The target was an ANTAR domain-containing protein from Rhodococcus.

Target sequence: MARIRRRRAAQGDRHAAVPLRWDRQTLGCVDLHAVTPRPWCPGDLTAAAVLARVVAGHLATDATLRKRQQLTEQLENALASRVVIEQAKGIIAAEGAITVDEAFDRLRRHARRHRPSVHEVAGAVVDGHLHMTPAPPGQAPR

Its binding site combined the edge of a β-strand with a neighbouring helical surface, and the starting design was a 66-residue minibinder.

Starting sequence: MERIYVIKIEIDDDGGIKVSAHVIEYDDDDDDDESNRRLMEILPRLRPLLRFFAEFLMRRRRRARR

Co-folded model of the target and the binder:
Amino acid sequence: MARIRRRRAAQGDRHAAVPLRWDRQTLGCVDLHAVTPRPWCPGDLTAAAVLARVVAGHLATDATLRKRQQLTEQLENALASRVVIEQAKGIIAAEGAITVDEAFDRLRRHARRHRPSVHEVAGAVVDGHLHMTPAPPGQAPR
Amino acid sequence: MERIYVIKIEIDDDGGIKVSAHVIEYDDDDDDDESNRRLMEILPRLRPLLRFFAEFLMRRRRRARR
Repeated sequence: MARIRRRRAAQGDRHAAVPLRWDRQTLGCVDLHAVTPRPWCPGDLTAAAVLARVVAGHLATDATLRKRQQLTEQLENALASRVVIEQAKGIIAAEGAITVDEAFDRLRRHARRHRPSVHEVAGAVVDGHLHMTPAPPGQAPR
Repeated sequence: MERIYVIKIEIDDDGGIKVSAHVIEYDDDDDDDESNRRLMEILPRLRPLLRFFAEFLMRRRRRARR
């Protein structure tokens, strides 16, 4: 294959890159591409570094917001799970004529014995798919 | 998972700027288009800074005329 055009073998655009750094972490880079080849003087690179630092700050803030959103979702799921568990305790207590504390003990024993989470067992009780009456004697297999 | 952001800024001779962005996630390279969309949600906040940057570069080219 003969040499084709030097223009095509050379890069078509001029480029420079600066790192995206925030708080001693490298988040990535900013790639600058000029449509027409240009020399990147130190002033241009300094301006690009300032831009990159501001961009890195915005990206770091967005990552923090995403982390907080994930934690908020985890808390909301835990609260919803608690509501289902309290509903299951009420159903078990009413059906078995027992205290809510005794109903919770049964719920926990069932979950331990059968390996679903307490939330899953509680969901089955609330949905009507699982009944835990009458109360077993102190060492319940169910 | 750590994300690596690549922000490409293309600068023409008139001070026009084209910005594209993508993220490289360590375990999944197939989601580049979705990652770019998420980055483009952040870029409107950056538009004034990108405009100042372009103006700065164009002013440095014109400084010799003053």

The binder's first strand paired through backbone hydrogen bonds with the target segment from Leu27 to Val35. The binder's helix lay along a largely nonpolar stretch of the target that included Ala47, Leu51, Val54 and Val55, flanked by Asp44 at one end and Asp62 and Arg66 at the other. All structures and effects on binding described here were computed, and none was measured.

## Design 1: Leu57Phe + Arg61Ala

The paired swaps Leu57Phe + Arg61Ala were predicted to impair binding. Near the end of the binder's helix, Leu57 had rested against target Asp44, and Arg61 had sat near the like-charged target Arg38. The variant could not be placed reliably, so its contacts were unknown and neither swap could be singled out. The starting sequence remained the working design.

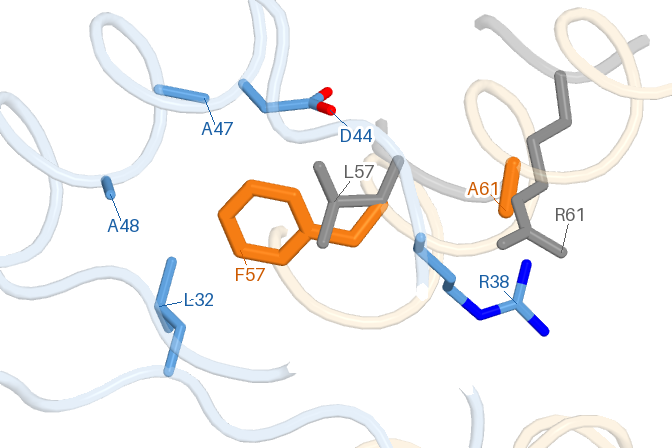
Leu57Phe + Arg61Ala near target Arg38 and Asp44, with old side chains in gray, new ones in orange and target residues in blue. These views use one predicted model apiece and draw its polar contacts as dashes; the text counts only contacts that most of the models share.

## Design 2: Leu46Asn

Leu46Asn gave a poorer predicted binder and was dropped. This helix leucine had contacted target Val55 and His58, whereas the variant had no dependable binding arrangement. A polar amide was probably ill suited to that largely nonpolar patch, where it would give up water with little in return.

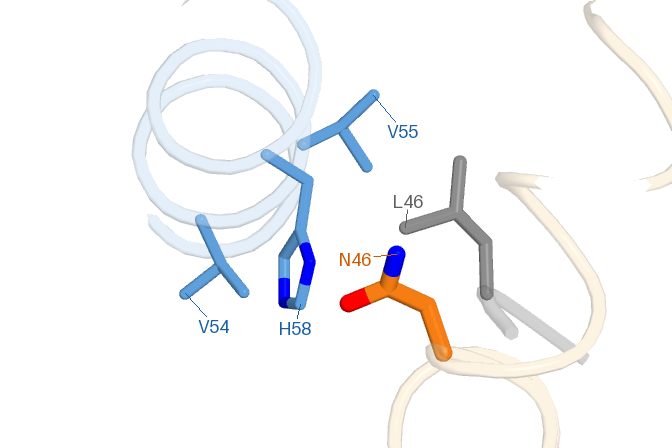
Leu46Asn beside target Val54, Val55 and His58.

## Design 3: Lys8Thr

Lys8Thr was predicted to be harmless. Lysine on the binder's first strand had lain against target His33, while the shorter threonine only grazed target Asp31. The lysine contact therefore seemed dispensable, but with no gain the swap was not kept.

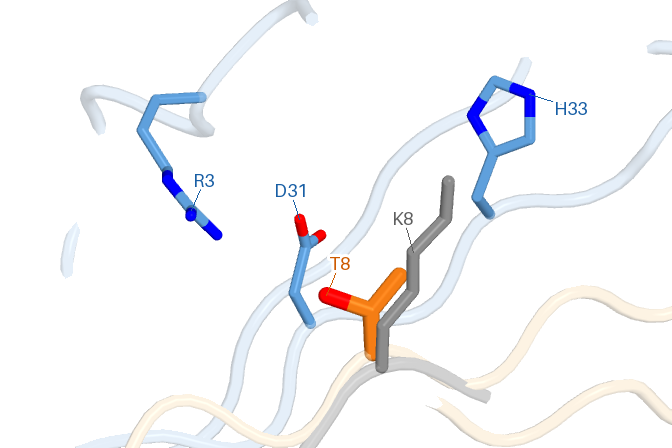
Lys8Thr with target Arg3, Asp31 and His33.

## Design 4: Tyr5Met + Ile11Tyr

Tyr5Met + Ile11Tyr ranked worse and was discarded. These positions lay at opposite ends of the strand pairing. Binder Tyr5 had made backbone hydrogen bonds with target Leu27 and Cys29 and leaned on Leu27 and Leu59, while binder Ile11 had paired with target His33 and Val35. No trustworthy complex emerged, leaving it unclear which swap was responsible.

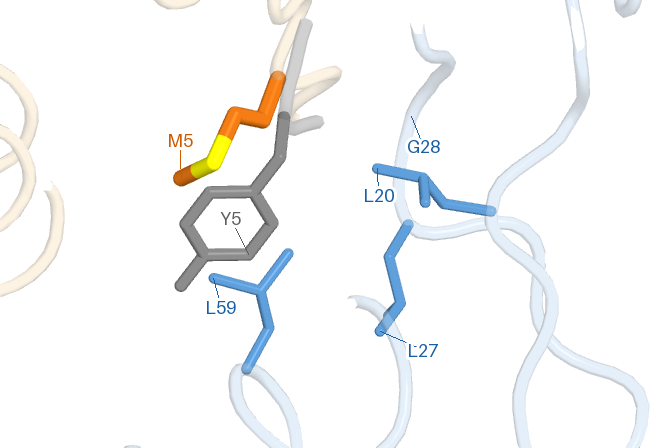
Tyr5Met among target Leu20, Leu27, Gly28 and Leu59.

## Design 5: Arg3Lys + Phe56Met

Arg3Lys + Phe56Met left the ranking about the same and was not adopted. Arg3, early in the binder's first strand, had been near the positive target Arg66; lysine merely brushed target Leu27. In the helix, methionine preserved phenylalanine's contact with target Ala47, suggesting that either nonpolar side chain could serve. Binder Leu39 and Ile42 gained contacts with target Leu59 and His58, respectively, without evident benefit.

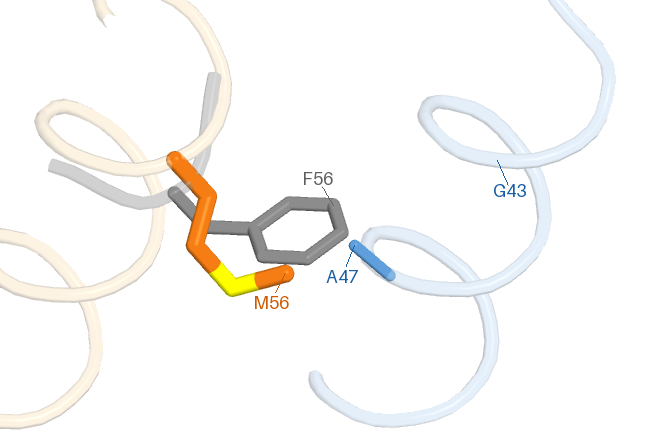
Phe56Met next to target Gly43 and Ala47.

## Design 6: Pro44Arg

Pro44Arg was predicted to improve binding, and the variant became the working design. Neither residue at this helix position touched the target consistently, although binder Ile7 gained a contact with target Val30. Proline lacks the amide hydrogen needed for regular helical bonding, so replacing it may have helped indirectly through the shape or stability of the helix.

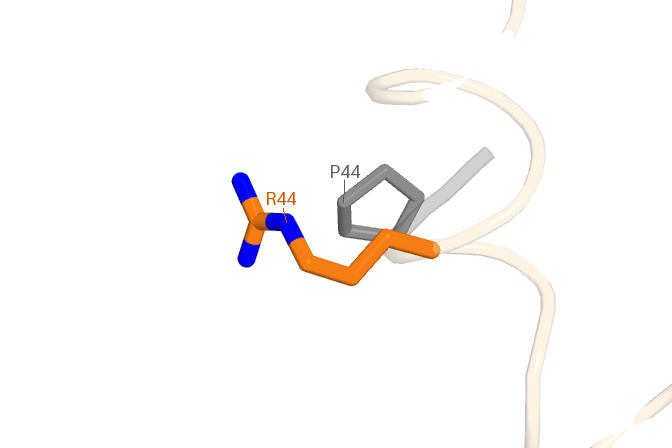
Pro44Arg, with no target residue near enough to be shown.

## Design 7: Tyr5His + Arg60Asn

Together, Tyr5His + Arg60Asn were predicted to be helpful, and both were carried forward. Binder His5 kept the strand pairing and the contact with target Leu59, but exchanged tyrosine's packing against target Leu27 for a hydrogen bond to that residue's backbone. In the helix, Asn60 replaced a salt bridge to target Asp44 with a hydrogen bond. Binder Ile7 also reached target Val55, and binder Phe56 reached target Gly43. The added bond at the strand edge was a plausible source of the gain, but neither swap was tried alone.

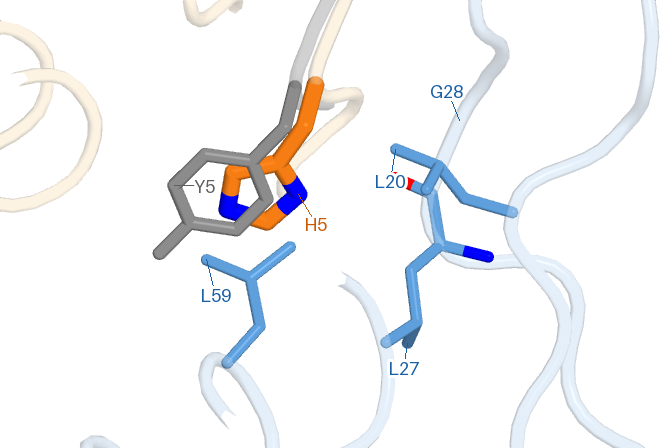
Tyr5His with target Leu20, Leu27, Gly28 and Leu59.

## Design 8: Ile11Val

Ile11Val made no appreciable difference to predicted binding and was set aside. Valine, also β-branched and well suited to strands, preserved the backbone hydrogen bonds to target His33 and Val35. Elsewhere, binder Arg38 formed a salt bridge with target Asp62, and binder Arg61 met the target's own Arg38, without lifting the rank.

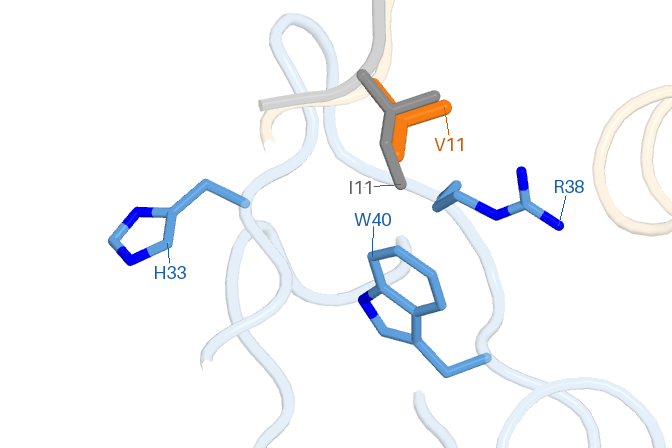
Ile11Val near target His33, Arg38 and Trp40.

## Design 9: Arg3Asp + Leu43Ile

Arg3Asp + Leu43Ile ranked level with the working design, which stayed in place. Binder Asp3 removed the positive charge near target Arg66 and only skimmed target Leu27. In the helix, Ile43 made less contact with target Val55 than leucine had, and binder Ile7 lost its contact with the same valine. Either these changes mattered little or their effects cancelled.

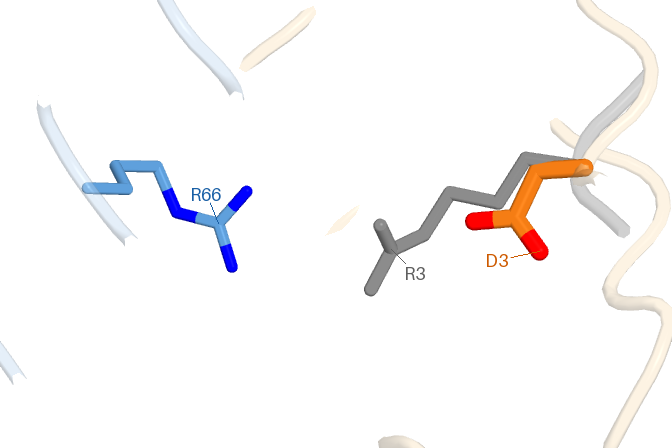
Arg3Asp and target Arg66.

## Design 10: Arg3Lys + Glu10Ile

The combination Arg3Lys + Glu10Ile was predicted to be neutral and was not retained. Binder Lys3 again made only a glancing contact with target Leu27. Farther along the strand, Ile10 lay against target His33 as glutamate had, so that contact apparently did not require a charge. Binder Asp13 also settled against target Thr36.

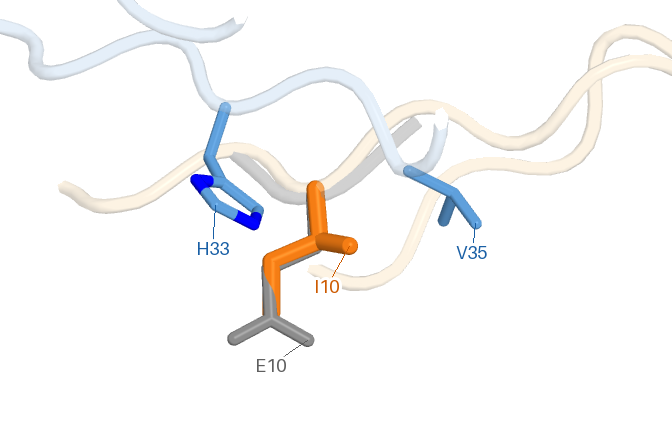
Glu10Ile beside target His33 and Val35.

## Design 11: Ile11Val + Lys18Pro

Ile11Val + Lys18Pro was predicted to weaken binding and was rejected. Binder Val11 kept its backbone pairing, and position 18, on the second strand, had no lasting target contact before or after. New contacts from binder Asp12 to target Val35 and binder Arg61 to target Thr36 did not explain the loss. Because Ile11Val alone had been harmless, proline was the likely cause, perhaps by disrupting the binder's own sheet.

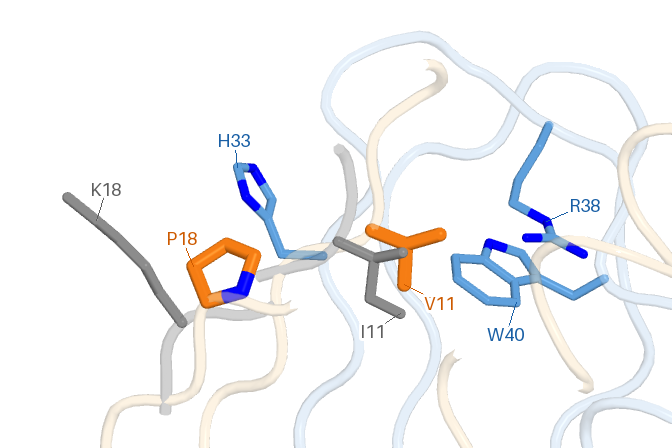
Ile11Val + Lys18Pro, shown with target His33, Arg38 and Trp40.

## Design 12: Leu57Ala

Leu57Ala was predicted to be harmful, so leucine stayed. The binder's backbone hydrogen bond to target Arg38 survived, but alanine lost leucine's contacts with target Trp40 and Asp44. One helical turn away, binder Phe53 also parted from target Leu51. Leucine's bulk probably helped seat this end of the helix.

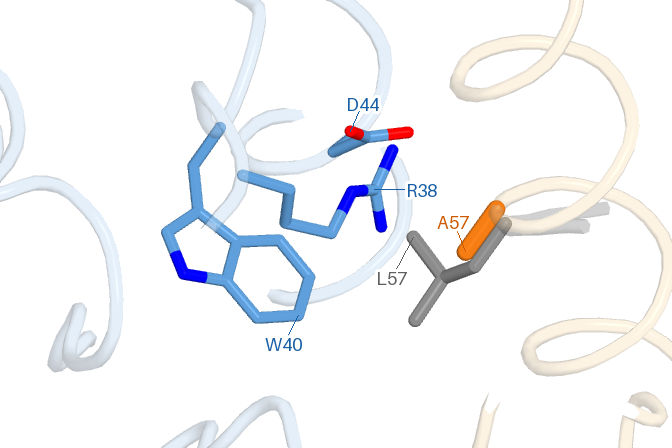
Leu57Ala facing target Arg38, Trp40 and Asp44.

## Design 13: Arg3Glu

With Arg3Glu, predicted binding was essentially unchanged, and the swap was not kept. Reversing the charge might have turned repulsion from target Arg66 into attraction, but glutamate made only marginal contact with target Arg66 and Leu27. As with the lysine and aspartate variants, position 3 seemed too peripheral for its charge to matter much.

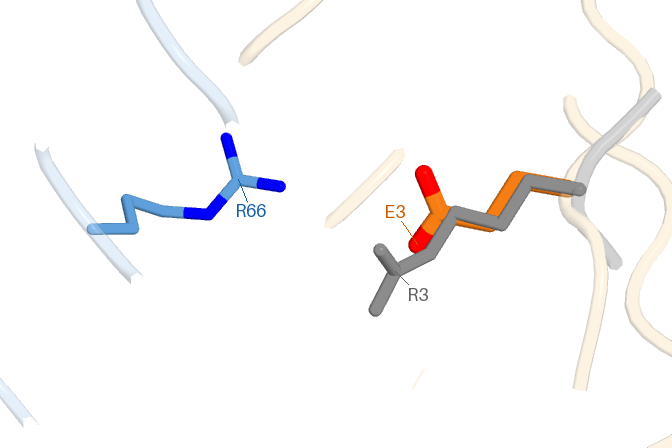
Arg3Glu near target Arg66.

## Design 14: Ile4Thr + Arg61Ala

Ile4Thr + Arg61Ala ranked about the same, leaving the working design unchanged. On the binder's first strand, both isoleucine and threonine scarcely reached target Leu27 and Gly28. Binder Ala61 kept a faint contact with target Arg38 and lost one with Thr36, while the salt bridge from binder Arg38 to target Asp62 reappeared. The tolerance of Ala61 here cast suspicion on Leu57Phe in design 1, although the backgrounds differed.

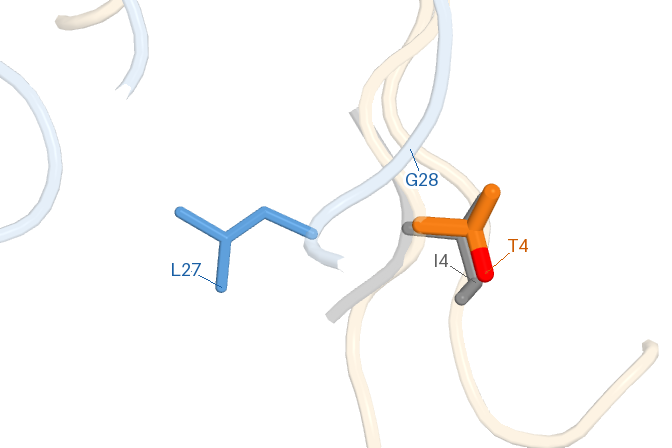
Ile4Thr alongside target Leu27 and Gly28.

## Design 15: Asp12Ala

Asp12Ala was predicted to be harmless but offered no advantage and was left out. At the end of the binder's first strand, aspartate and alanine alike only brushed target Val35, suggesting that the carboxylate contributed little.

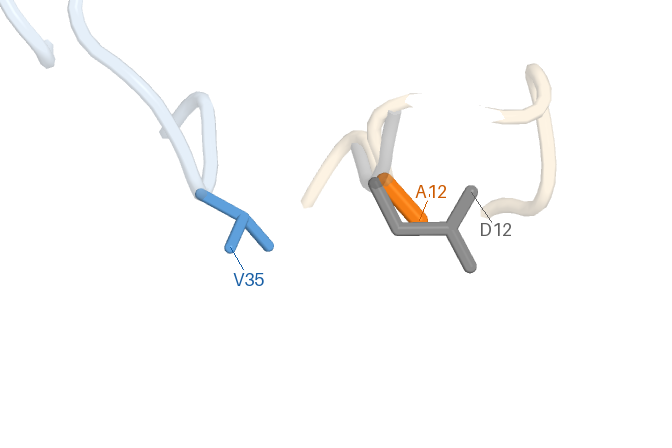
Asp12Ala next to target Val35.

## Design 16: His5Trp

His5Trp produced a poorer predicted binder, and histidine was retained. Tryptophan preserved the strand pairing and lay against target Leu27 and Leu59, much as tyrosine had, but lost histidine's extra hydrogen bond to the Leu27 backbone. The rank fell even though binder Arg38 gained its salt bridge to target Asp62. A compact ring able to make that hydrogen bond appeared to suit this position better than a larger aromatic surface.

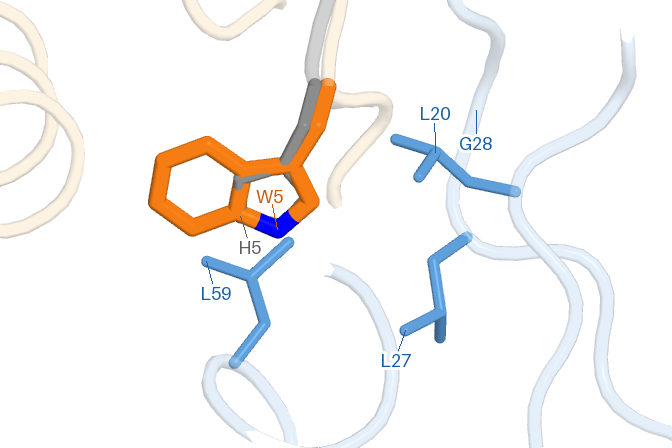
His5Trp among target Leu20, Leu27, Gly28 and Leu59.

## Design 17: Leu49Ala + Leu57Gly

Leu49Ala + Leu57Gly ranked far worse and was discarded. Binder Leu49 had covered target Leu51 and Val54, and binder Leu57 had contacted target Trp40 and Asp44. Without them, the binder's placement was uncertain. Removing nonpolar side chains at two points along the helix probably cost much of its grip, and glycine may also have loosened the helix, though the two swaps' shares could not be separated.

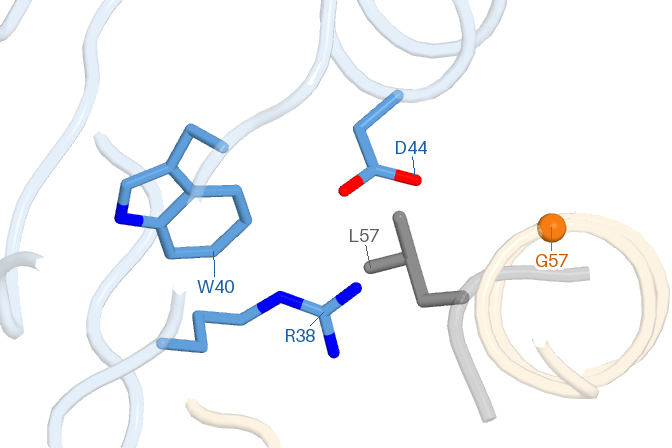
Leu57Gly, with the variant laid onto the earlier design's pose, near target Arg38, Trp40 and Asp44.

## Design 18: Val6Phe + Arg61Ala

Val6Phe + Arg61Ala was predicted to strengthen binding, and both swaps entered the working design. On the first strand, Phe6 contacted target Cys29 as valine had, while Ala61 removed a positive charge near target Arg38 and remained only lightly in touch with it. Binder Arg38 gained the salt bridge to target Asp62, and binder Ile7 lost contact with target Val55. Since Ala61 and that salt bridge had appeared without benefit in design 14, the larger surface of phenylalanine was a reasonable explanation, but Val6Phe was never tried alone.

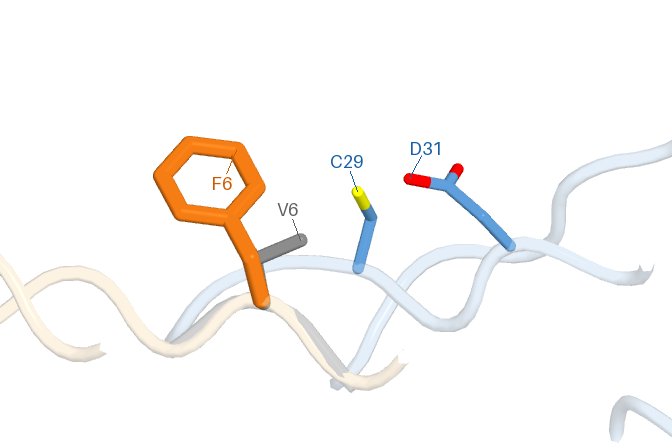
Val6Phe beside target Cys29 and Asp31.

## The final design and what the predictions favored

Design 18 was the best overall and ranked far better than the start. It carried Tyr5His + Val6Phe + Pro44Arg + Arg60Asn + Arg61Ala, and its interface was predicted with confidence.

Final sequence: MERIHFIKIEIDDDGGIKVSAHVIEYDDDDDDDESNRRLMEILRRLRPLLRFFAEFLMRNARRARR

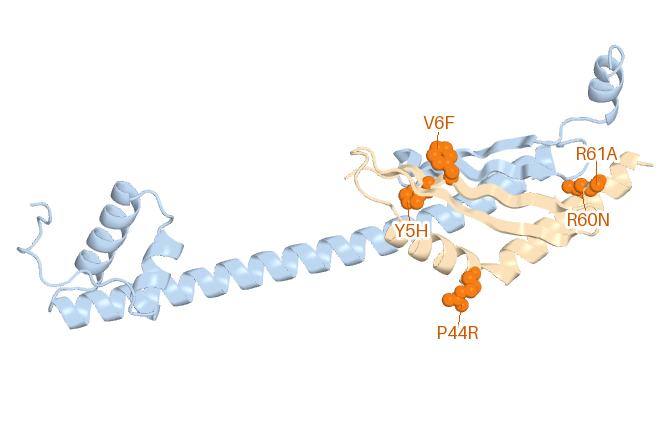
The whole final complex, with the target in pale blue, the binder in pale orange and side chains that differ from the start as orange spheres.

The predictions favored a binder strand that paired with the target's edge through the backbones of positions 5, 7, 9 and 11. Histidine was preferred at 5, where it added a hydrogen bond to target Leu27. Isoleucines at 7 and 9 covered target Leu20, Val30 and Leu32, either isoleucine or valine served at 11, and the best design placed Phe6 against target Cys29.

Along the binder's helix, the predictions favored substantial nonpolar side chains. Leu46, Leu49, Leu50 and Phe53 covered the target surface from Ala47 to Val55, with Leu39, Ile42 and Leu43 continuing toward target Leu59. At the other end, binder position 56 accepted phenylalanine or methionine, 57 did best as leucine, and Asn60 supplied a polar partner for target Asp44.

The changes to avoid, by these predictions, were a polar residue at binder position 46, shortening the helix's interface leucines, tryptophan at 5, and proline within the helix or second strand, even away from the target. Altering charge at binder positions 3, 8, 10 and 12 made little predicted difference.